The target is a cysteine-rich CPCC domain-containing protein from Gammaproteobacteria.

Target sequence: MNEFARKRSKFDAVSKNIRLGIRSLFKTINRVTCPCCGYPTLAERGQYDICELCNWEDDGQDDEDSHTVFGGPNGGYSLDMARTNFVKYGSMYSPENDTRITGDSVERAALKVQLVEIFDNLLSENDANLSSIWKAVLKLEKALDRELTRSIKEYEKSLK

Starting minibinder sequence: MKELVKKLKEAAKDDKEMYRTVILEAIRAPHDGTTPKEILETLIKRAKNKEIKEAIEEMYAEQ

Here is the predicted structure of the unmutated complex.
């Protein structure tokens, strides 16, 4: 098992039955890793959700077909190309084709760095704070979503 | 593409999540080479509301 697959497996171990409440008021969520960036950004595989971190739209591709360009929601990008781009650039897209026009301001880029760091804390030896770490993850994801919502509104205005 | 996006926005106007998804797919397509037909296929797979899904399927058939 390669290092990327091993890290995804470690995330899977801490991403099930996530408790977000205190005492009798709690909420439970589940997360699975994105096949492009390897972080647990998705609720379910194969649902065509867009990963907030790397922009990969999950059509169910993974290691078995990672070299193939299928078209569809990720256009001319294979999963292998997207994975390489994420390591290099922080997005599935190469810089000339990056859709960051819609959302990757300086602030969004900084939030993504913080999110990666908080995700990596889930793999630390200190399991006592998993619920707290997940709350920090959700807070950062909400902040990313707010920035994206602003960009969507600006895009719509530019169409007029 | 602009005409298609107008039709999709009208079809999804009462479903906030689907409306947002329509806009995101429109934003992405010029930059990754996704075709109008591929956008429609993706939206059909994501649609939860039967009436919206059927409207998008009709648009797909016209491609």
């Amino acid at each position: 098992m390669n290092e990327f697959a091993r890290k995804r497996s470690k995330f899977d171990a801490v991403s099930k039955n996530i408790r977000l409440g205190i005492r009798s008021l709690f909420k439970t969520i589940n997360r699975v890793t994105c096949p492009c960036c390897g972080y647990p950004t998705l609720a379910e595989r194969g649902q065509y959700d867009i990963c907030e971190l790397c922009n990969w739209e999950d059509d169910g591709q993974d290691d078995e077909d990672s070299h193939t360009v299928f078209g569809g929601p990720n256009g001319g990008y294979s999963l292998d190309m997207a994975r390489t781009n994420f390591v290099k650039y922080g997005s599935m897209y190469s810089p000339e084709n990056d859709t960051r026009i819609t959302g990757d301001s300086v602030e969004r880029a900084a939030l993504k760095v913080q999110l990666v760091e908080i995700f990596d804390n889930l793999l630390s030896e200190n399991d006592a704070n998993l619920s707290s770490i997940w709350k920090a993850v959700l807070k950062l994801e909400k902040a990313l979503d707010r920035e994206l919502t602003r960009s969507i509104k600006e895009y719509e205005k530019s169409l007029k | 593409m602009k005409e298609l996006v107008k039709k999709l926005k009208e079809a999804a106007k009462d479903d906030k999540e689907m409306y947002r998804t329509v806009i995101l797919e429109a934003i992405r397509a010029p930059h990754d080479g996704t075709t109008p037909k591929e956008i429609l296929e993706t939206l059909i797979k994501r649609a939860k509301n039967k009436e919206i899904k059927e409207a998008i399927e009709e648009m797909y058939a016209e491609q």

All structures and outcomes here are computed predictions, not laboratory measurements.

## Mutant 1

Arg20Asn and Ile23Arg alter the binder's second helix. Arg20 forms a salt bridge with target Asp145, while Ile23 rests against target Ile152, Tyr155 and Glu156. The pair is predicted to be an affinity-reducing change, so the starting design remains the current lead. No reliable pose emerges; losing a charge pair or putting charge against a nonpolar surface could be responsible.

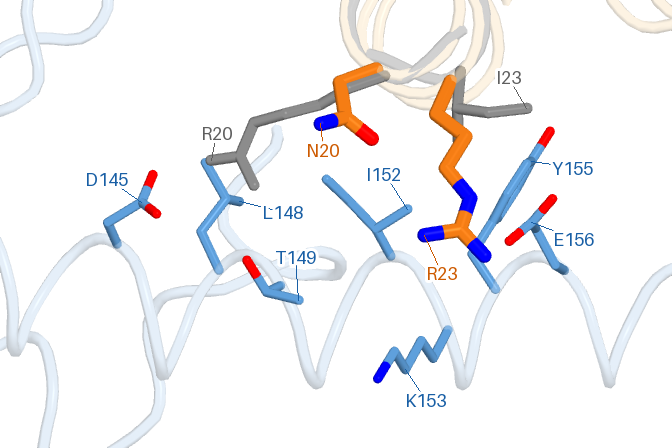
Arg20Asn and Ile23Arg are overlaid on the earlier pose near target Asp145, Ile152 and Tyr155, with old side chains gray, new ones orange and target residues blue. Here and below, any dashes link polar atoms that lie close in one sampled model; the text follows the consensus of the predictions, so the two can differ.

## Mutant 2

Leu24Tyr replaces a residue lying against target Ile50, Leu148 and Ile152, and Ala26Thr one that grazes target Tyr155. Predicted affinity after these swaps is reduced. The binder cannot be placed with confidence, and either larger, more polar side chain may fit poorly.

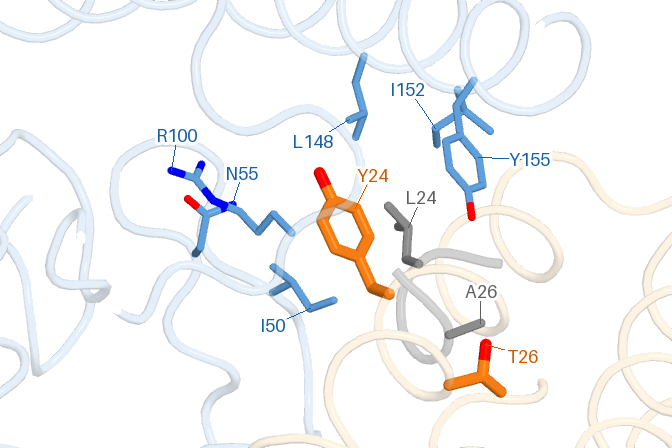
Leu24Tyr and Ala26Thr appear with target Ile50, Leu148, Ile152 and Tyr155.

## Mutant 3

Leu24Phe changes the same nonpolar contact, while Glu38Arg replaces a hydrogen-bond partner of the target's Gly72 backbone. Following these swaps, the binder is expected to bind more weakly. Its pose is uncertain, and the effects of added bulk and reversed charge cannot be separated.

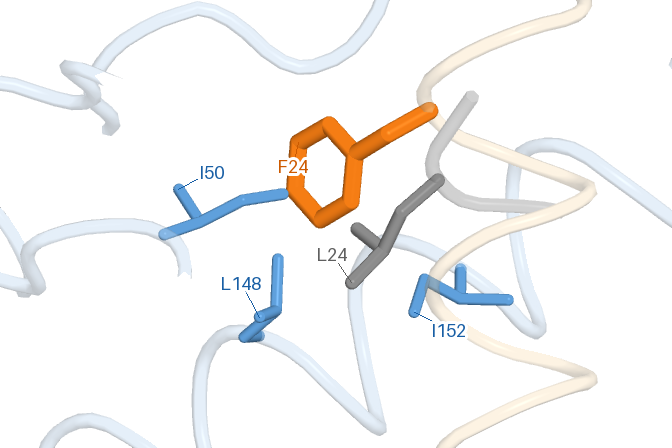
Leu24Phe is shown with target Ile50, Leu148 and Ile152.

## Mutant 4

Arg28His replaces an arginine that pairs with target Glu57, touches Ile50, and hydrogen-bonds to Asn74, Tyr93 and the backbones of Asn55 and Pro73. In the prediction, this swap is strongly unfavorable to binding. No dependable pose results. Histidine, shorter and mostly uncharged, probably cannot sustain that network.

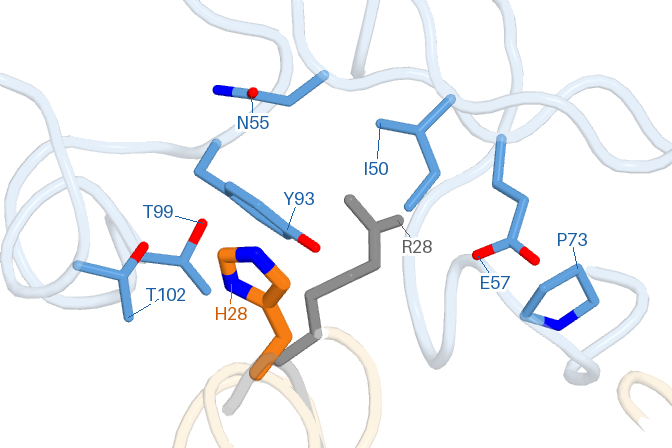
Arg28His is overlaid on the earlier pose among target Asn55, Glu57, Pro73 and Tyr93.

## Mutant 5

Leu24Glu and Arg28Lys alter both the contact with target Leu148 and the network around target Glu57. Computed affinity stands far below that of the current lead, and the pose is unresolved. Burying glutamate may be costly, and lysine keeps the charge without arginine's branched array of hydrogen-bond donors.

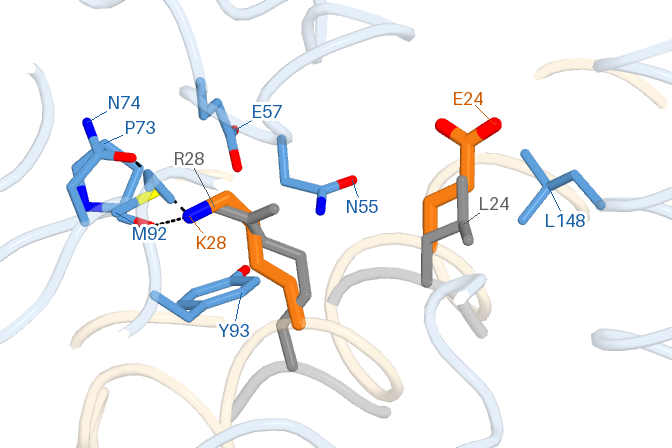
Leu24Glu and Arg28Lys appear with target Glu57, Asn74, Tyr93 and Leu148.

## Mutant 6

Asp32Ala trims a residue at the end of the second helix that touches target Tyr77 and shares a backbone hydrogen bond with Gly76. This is predicted to be a strongly affinity-enhancing change, and the mutant becomes the current lead. Ala32 keeps the backbone bond and settles against target Asn74, while binder Val5 gains contact with target Leu159. A small, uncharged side chain probably fits better against this glycine-rich target loop.

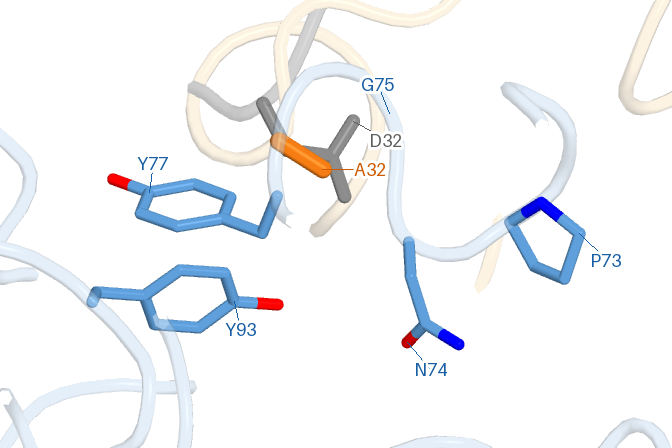
Asp32Ala is shown with target Asn74, Gly75 and Tyr77.

## Mutant 7

Ile39Phe and Arg46Lys lie in the third helix. In the current lead, Ile39 skims target Pro73 and Arg46 pairs with target Glu57. Modelled affinity is improved, and both swaps carry forward. Phe39 makes no lasting target contact, whereas Lys46 keeps the salt bridge and adds packing and a backbone hydrogen bond at target Tyr48. Those additions may explain the gain, although neither swap is tested alone.

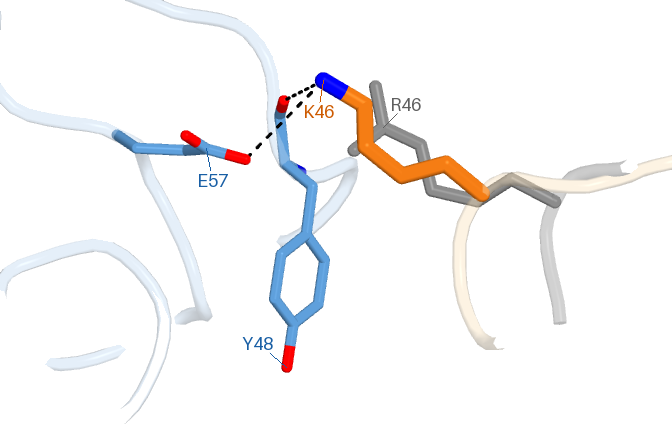
Arg46Lys appears with target Tyr48 and Glu57.

## Mutant 8

Lys9Leu changes a first-helix contact with target Leu159. His31Ser replaces a ring that touches target Tyr93 and Thr102 and hydrogen-bonds to Thr99 and the Asn97 backbone. Following these swaps, the binder is predicted to bind more strongly, and both are kept. Leu9 only brushes the target, while Ser31 hydrogen-bonds to target Asp98 and to both the side chain and backbone of Thr99. A compact hydroxyl plausibly suits this polar loop, though Leu9 may contribute.

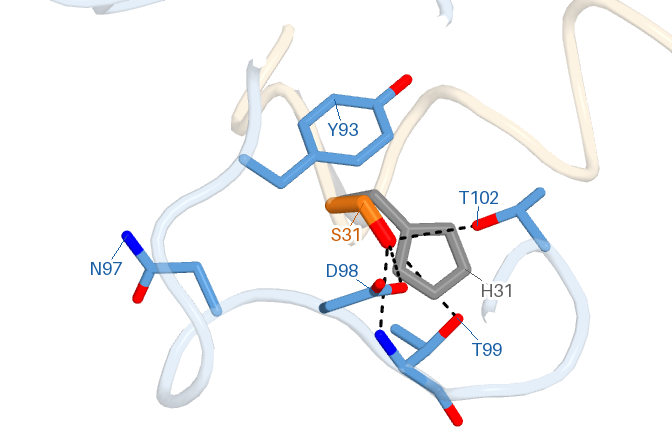
His31Ser is shown with target Tyr93, Asn97, Asp98 and Thr99.

## Mutant 9

Ile27Met changes a residue nestled among target Ile101, Thr102, Ile152 and Tyr155. The swap seems inconsequential for predicted binding and is not kept. Met27 retains the target's Ile152 and Tyr155 and trades the loop contacts for Ser151, apparently an even exchange.

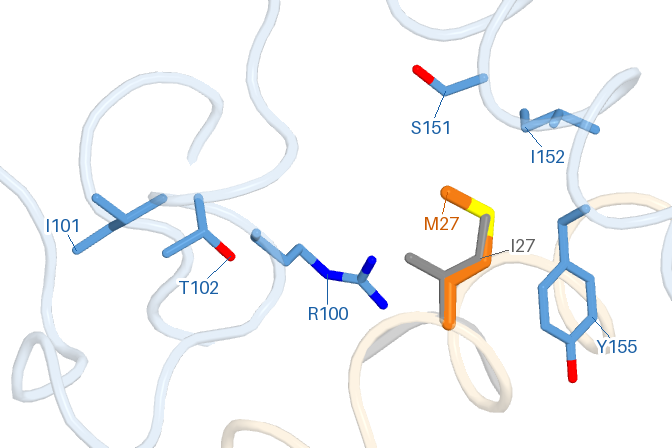
Ile27Met appears with target Ile101, Ser151, Ile152 and Tyr155.

## Mutant 10

Ser31Phe removes the hydroxyl facing target Asp98 and Thr99, and Thr34Tyr enlarges a loop residue touching target Pro73. Predicted affinity stands below that of the current lead. Both rings find packing partners, but position 31 loses its hydrogen bonds and binder Ala32 loses its bond to target Gly76. The added packing probably cannot repay those losses.

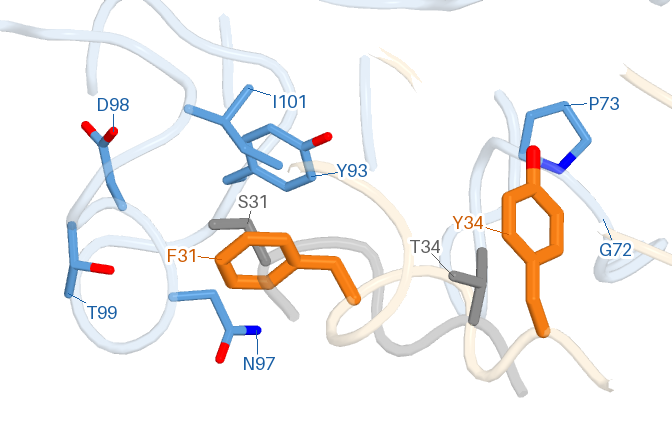
Ser31Phe and Thr34Tyr are shown with target Gly72, Pro73, Tyr93 and Thr99.

## Mutant 11

Lys46Phe replaces the lysine linking target Tyr48 and Glu57. This is computed to be an affinity-reducing change. Phe46 still leans on target Tyr48 but forms neither the salt bridge nor the backbone hydrogen bond, suggesting that packing alone is insufficient here.

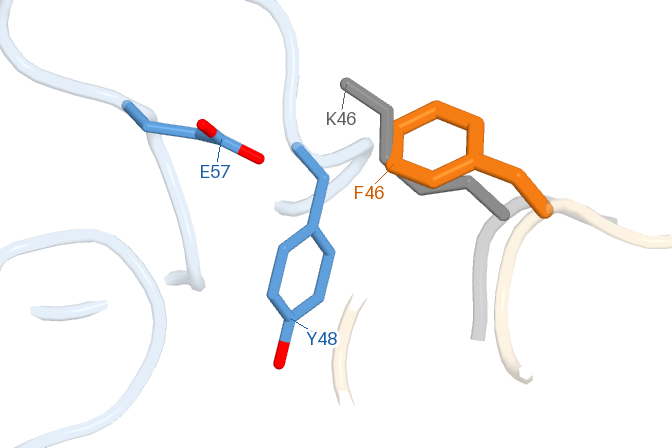
Lys46Phe appears with target Tyr48 and Glu57.

## Mutant 12

Lys45Val replaces the neighboring lysine, which touches and hydrogen-bonds to target Tyr48. Predicted affinity is essentially unchanged, and the current lead stays. Val45 preserves only the packing, so that hydrogen bond probably contributes little.

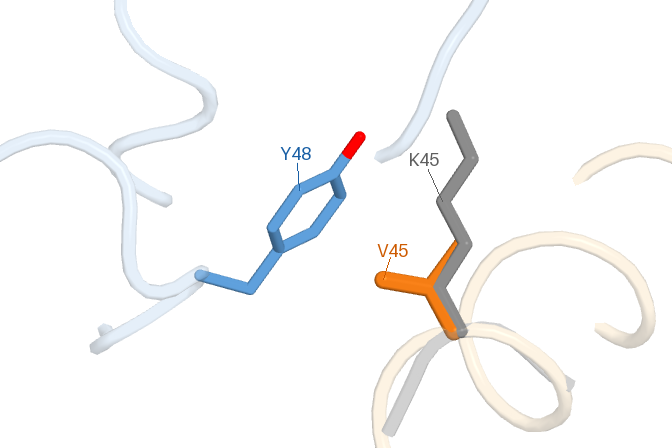
Lys45Val is shown with target Tyr48.

## Mutant 13

Ser31Gln and Thr34Ser change the contacts with target Asp98 and Thr99 and with target Pro73, respectively. The binder is expected to bind about as strongly as before, and neither swap is kept. Gln31 hydrogen-bonds to target Thr99 and Thr102, and Ser34 to the target's Gly72 backbone. These new polar contacts may offset those lost.

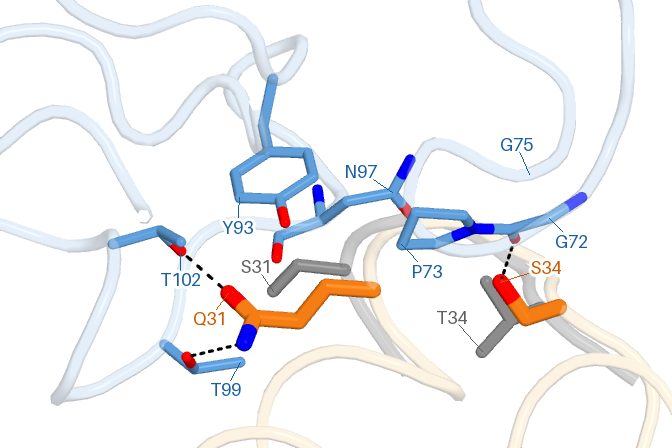
Ser31Gln and Thr34Ser appear with target Gly72, Pro73, Thr99 and Thr102.

## Mutant 14

Lys2Asn accompanies Ile27Met, the swap beside target Ile152 and Tyr155. Lys2 touches target Leu159 and hydrogen-bonds to the Ser158 backbone. Placed in the current lead, the pair seems inconsequential for modelled binding. Met27 packs as it did alone, and Asn2 keeps its packing but loses the hydrogen bond, which appears dispensable.

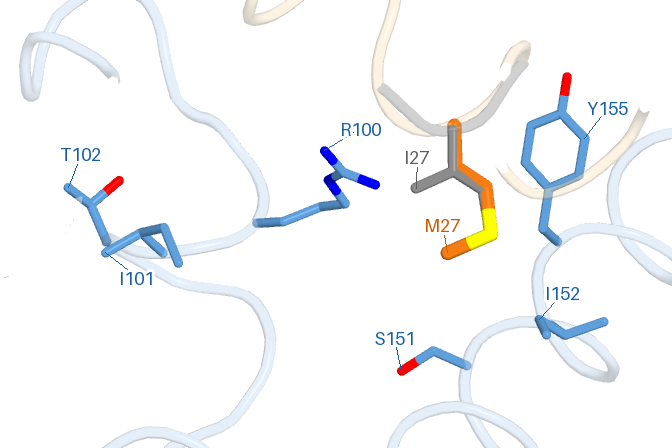
Ile27Met is shown with target Thr102, Ser151, Ile152 and Tyr155.

## Mutant 15

Ile23Ala shrinks a residue touching target Ile152, Tyr155 and Glu156, while Leu24Phe enlarges one touching target Leu148 and Ile152. Computed affinity stands roughly level with that of the current lead. Ala23 retains only target Ile152, and Phe24 meets target Ile50 and Leu148. The size changes may compensate, although the different result from mutant 3 could also reflect the intervening swaps or the absence of Glu38Arg.

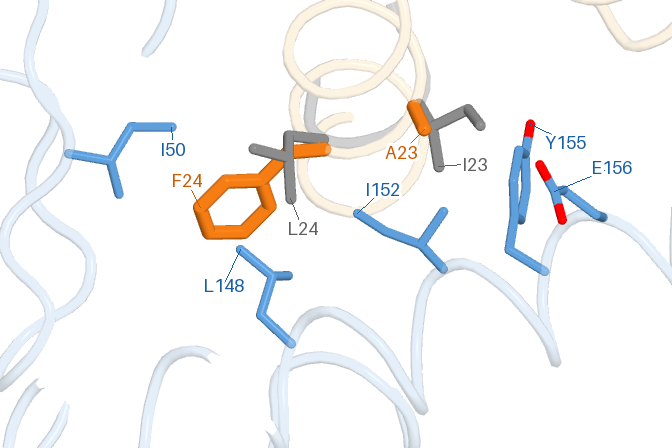
Ile23Ala and Leu24Phe appear with target Ile50, Leu148 and Ile152.

## Mutant 16

Arg20Lys alters the partner of target Asp145, while Ile27Met again changes the residue beside target Tyr155. The combination is predicted to be affinity-neutral. Both new residues touch target Ile152, but Lys20 lacks the salt bridge, suggesting that the current lead can manage without it.

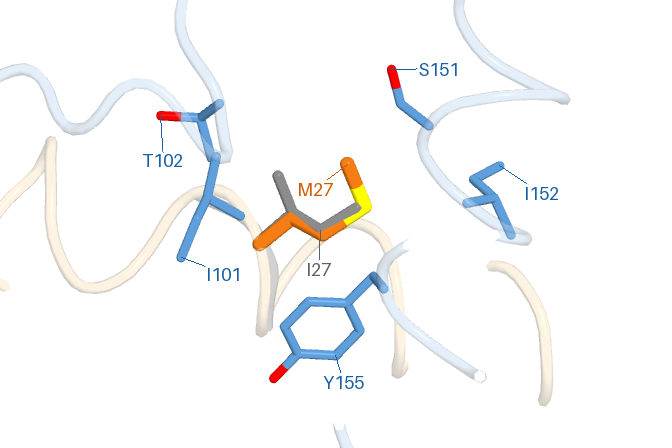
Ile27Met is shown with target Ile101, Ser151, Ile152 and Tyr155.

## Mutant 17

Tyr19Arg replaces a hydrogen-bond partner of target Glu156, and Leu24Met changes the contact with target Leu148 and Ile152. Modelled affinity is about unchanged. Arg19 scarcely reaches the glutamate, while Met24 keeps both nonpolar contacts and probably stands in adequately for leucine.

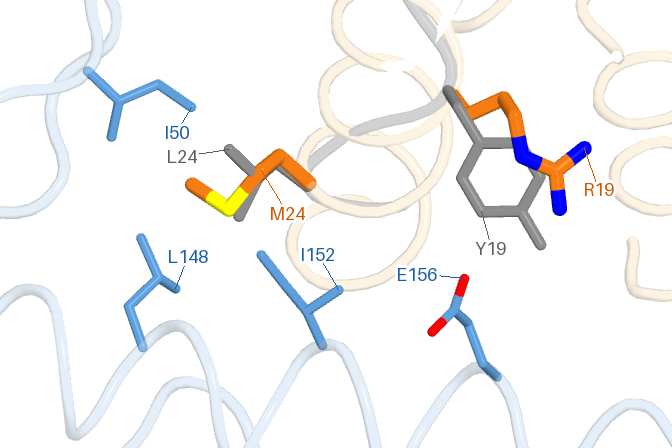
Tyr19Arg and Leu24Met appear with target Leu148, Ile152 and Glu156.

## Mutant 18

Tyr19Phe removes only the hydroxyl that bonds to target Glu156. Following this swap, the binder is predicted to bind about as strongly as before. Phe19 makes only glancing contact, implying that the bond adds little.

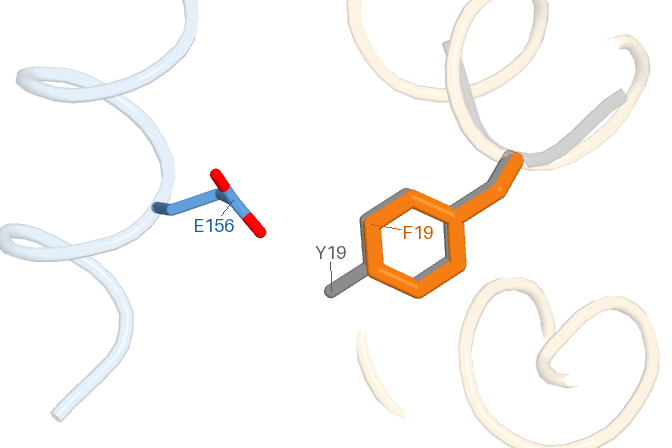
Tyr19Phe is shown with target Glu156.

## Mutant 19

Ala32Asn enlarges the residue that sits against target Asn74 and bonds to Gly76. Placed in the current lead, the swap is unfavorable to predicted binding. Asn32 adds hydrogen bonds to target Tyr93 and the Pro73 backbone, so its own contacts do not explain the decline. Its bulk may shift the binder, since Ile27 loses target Ile152 and Thr34 loses target Pro73.

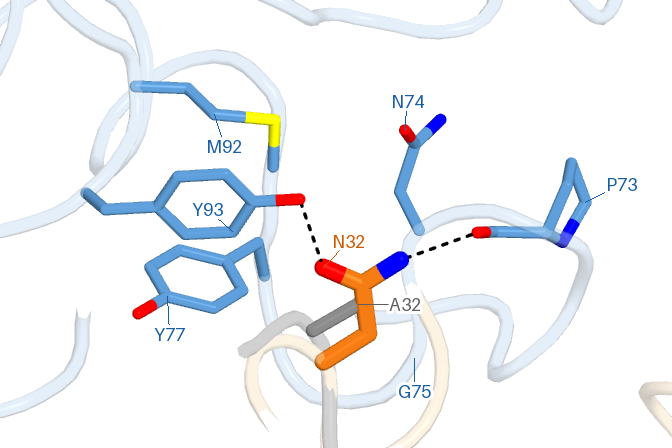
Ala32Asn appears with target Pro73, Asn74 and Tyr93.

## The resulting design

Mutant 8 is the best design overall. It carries Lys9Leu, His31Ser, Asp32Ala, Ile39Phe and Arg46Lys, and its predicted binding ranks far above that of the starting design.

Final sequence: MKELVKKLLEAAKDDKEMYRTVILEAIRAPSAGTTPKEFLETLIKKAKNKEIKEAIEEMYAEQ

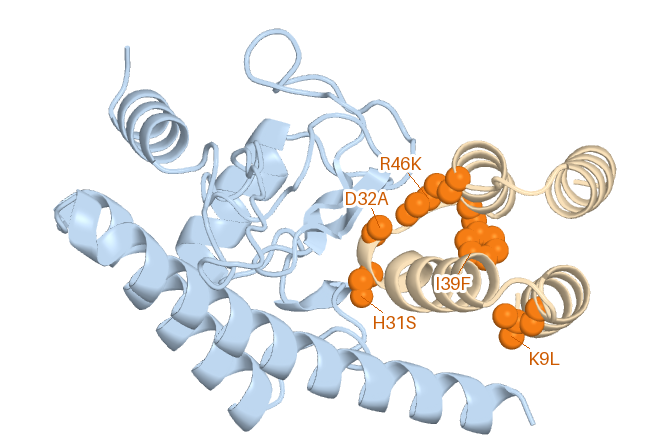
The final complex shows the target in pale blue and the binder in pale orange, with side chains that differ from the start as orange spheres.

## What the target wants from a binder

The predictions favor an interface centered on the binder's second helix. Arg28 supplies the charge and hydrogen bonds around target Glu57. Nonpolar side chains at binder positions 23, 24 and 27 cover the target helix bearing Leu148, Ile152 and Tyr155, with some freedom of shape. Position 31 suits a polar residue such as serine or glutamine that bonds to target Thr99, and position 32 does best with a small alanine. In the third helix, lysine at 46 serves both target Tyr48 and Glu57. The polar contacts of binder positions 2, 19, 20 and 45 appear more negotiable.

The predictions disfavor replacing Arg28, placing aspartate or asparagine at 32, and exchanging Lys46 for phenylalanine. Less certainly, because the evidence comes from paired swaps, they also argue against charge at 23 or 24 and a nonpolar ring at 31.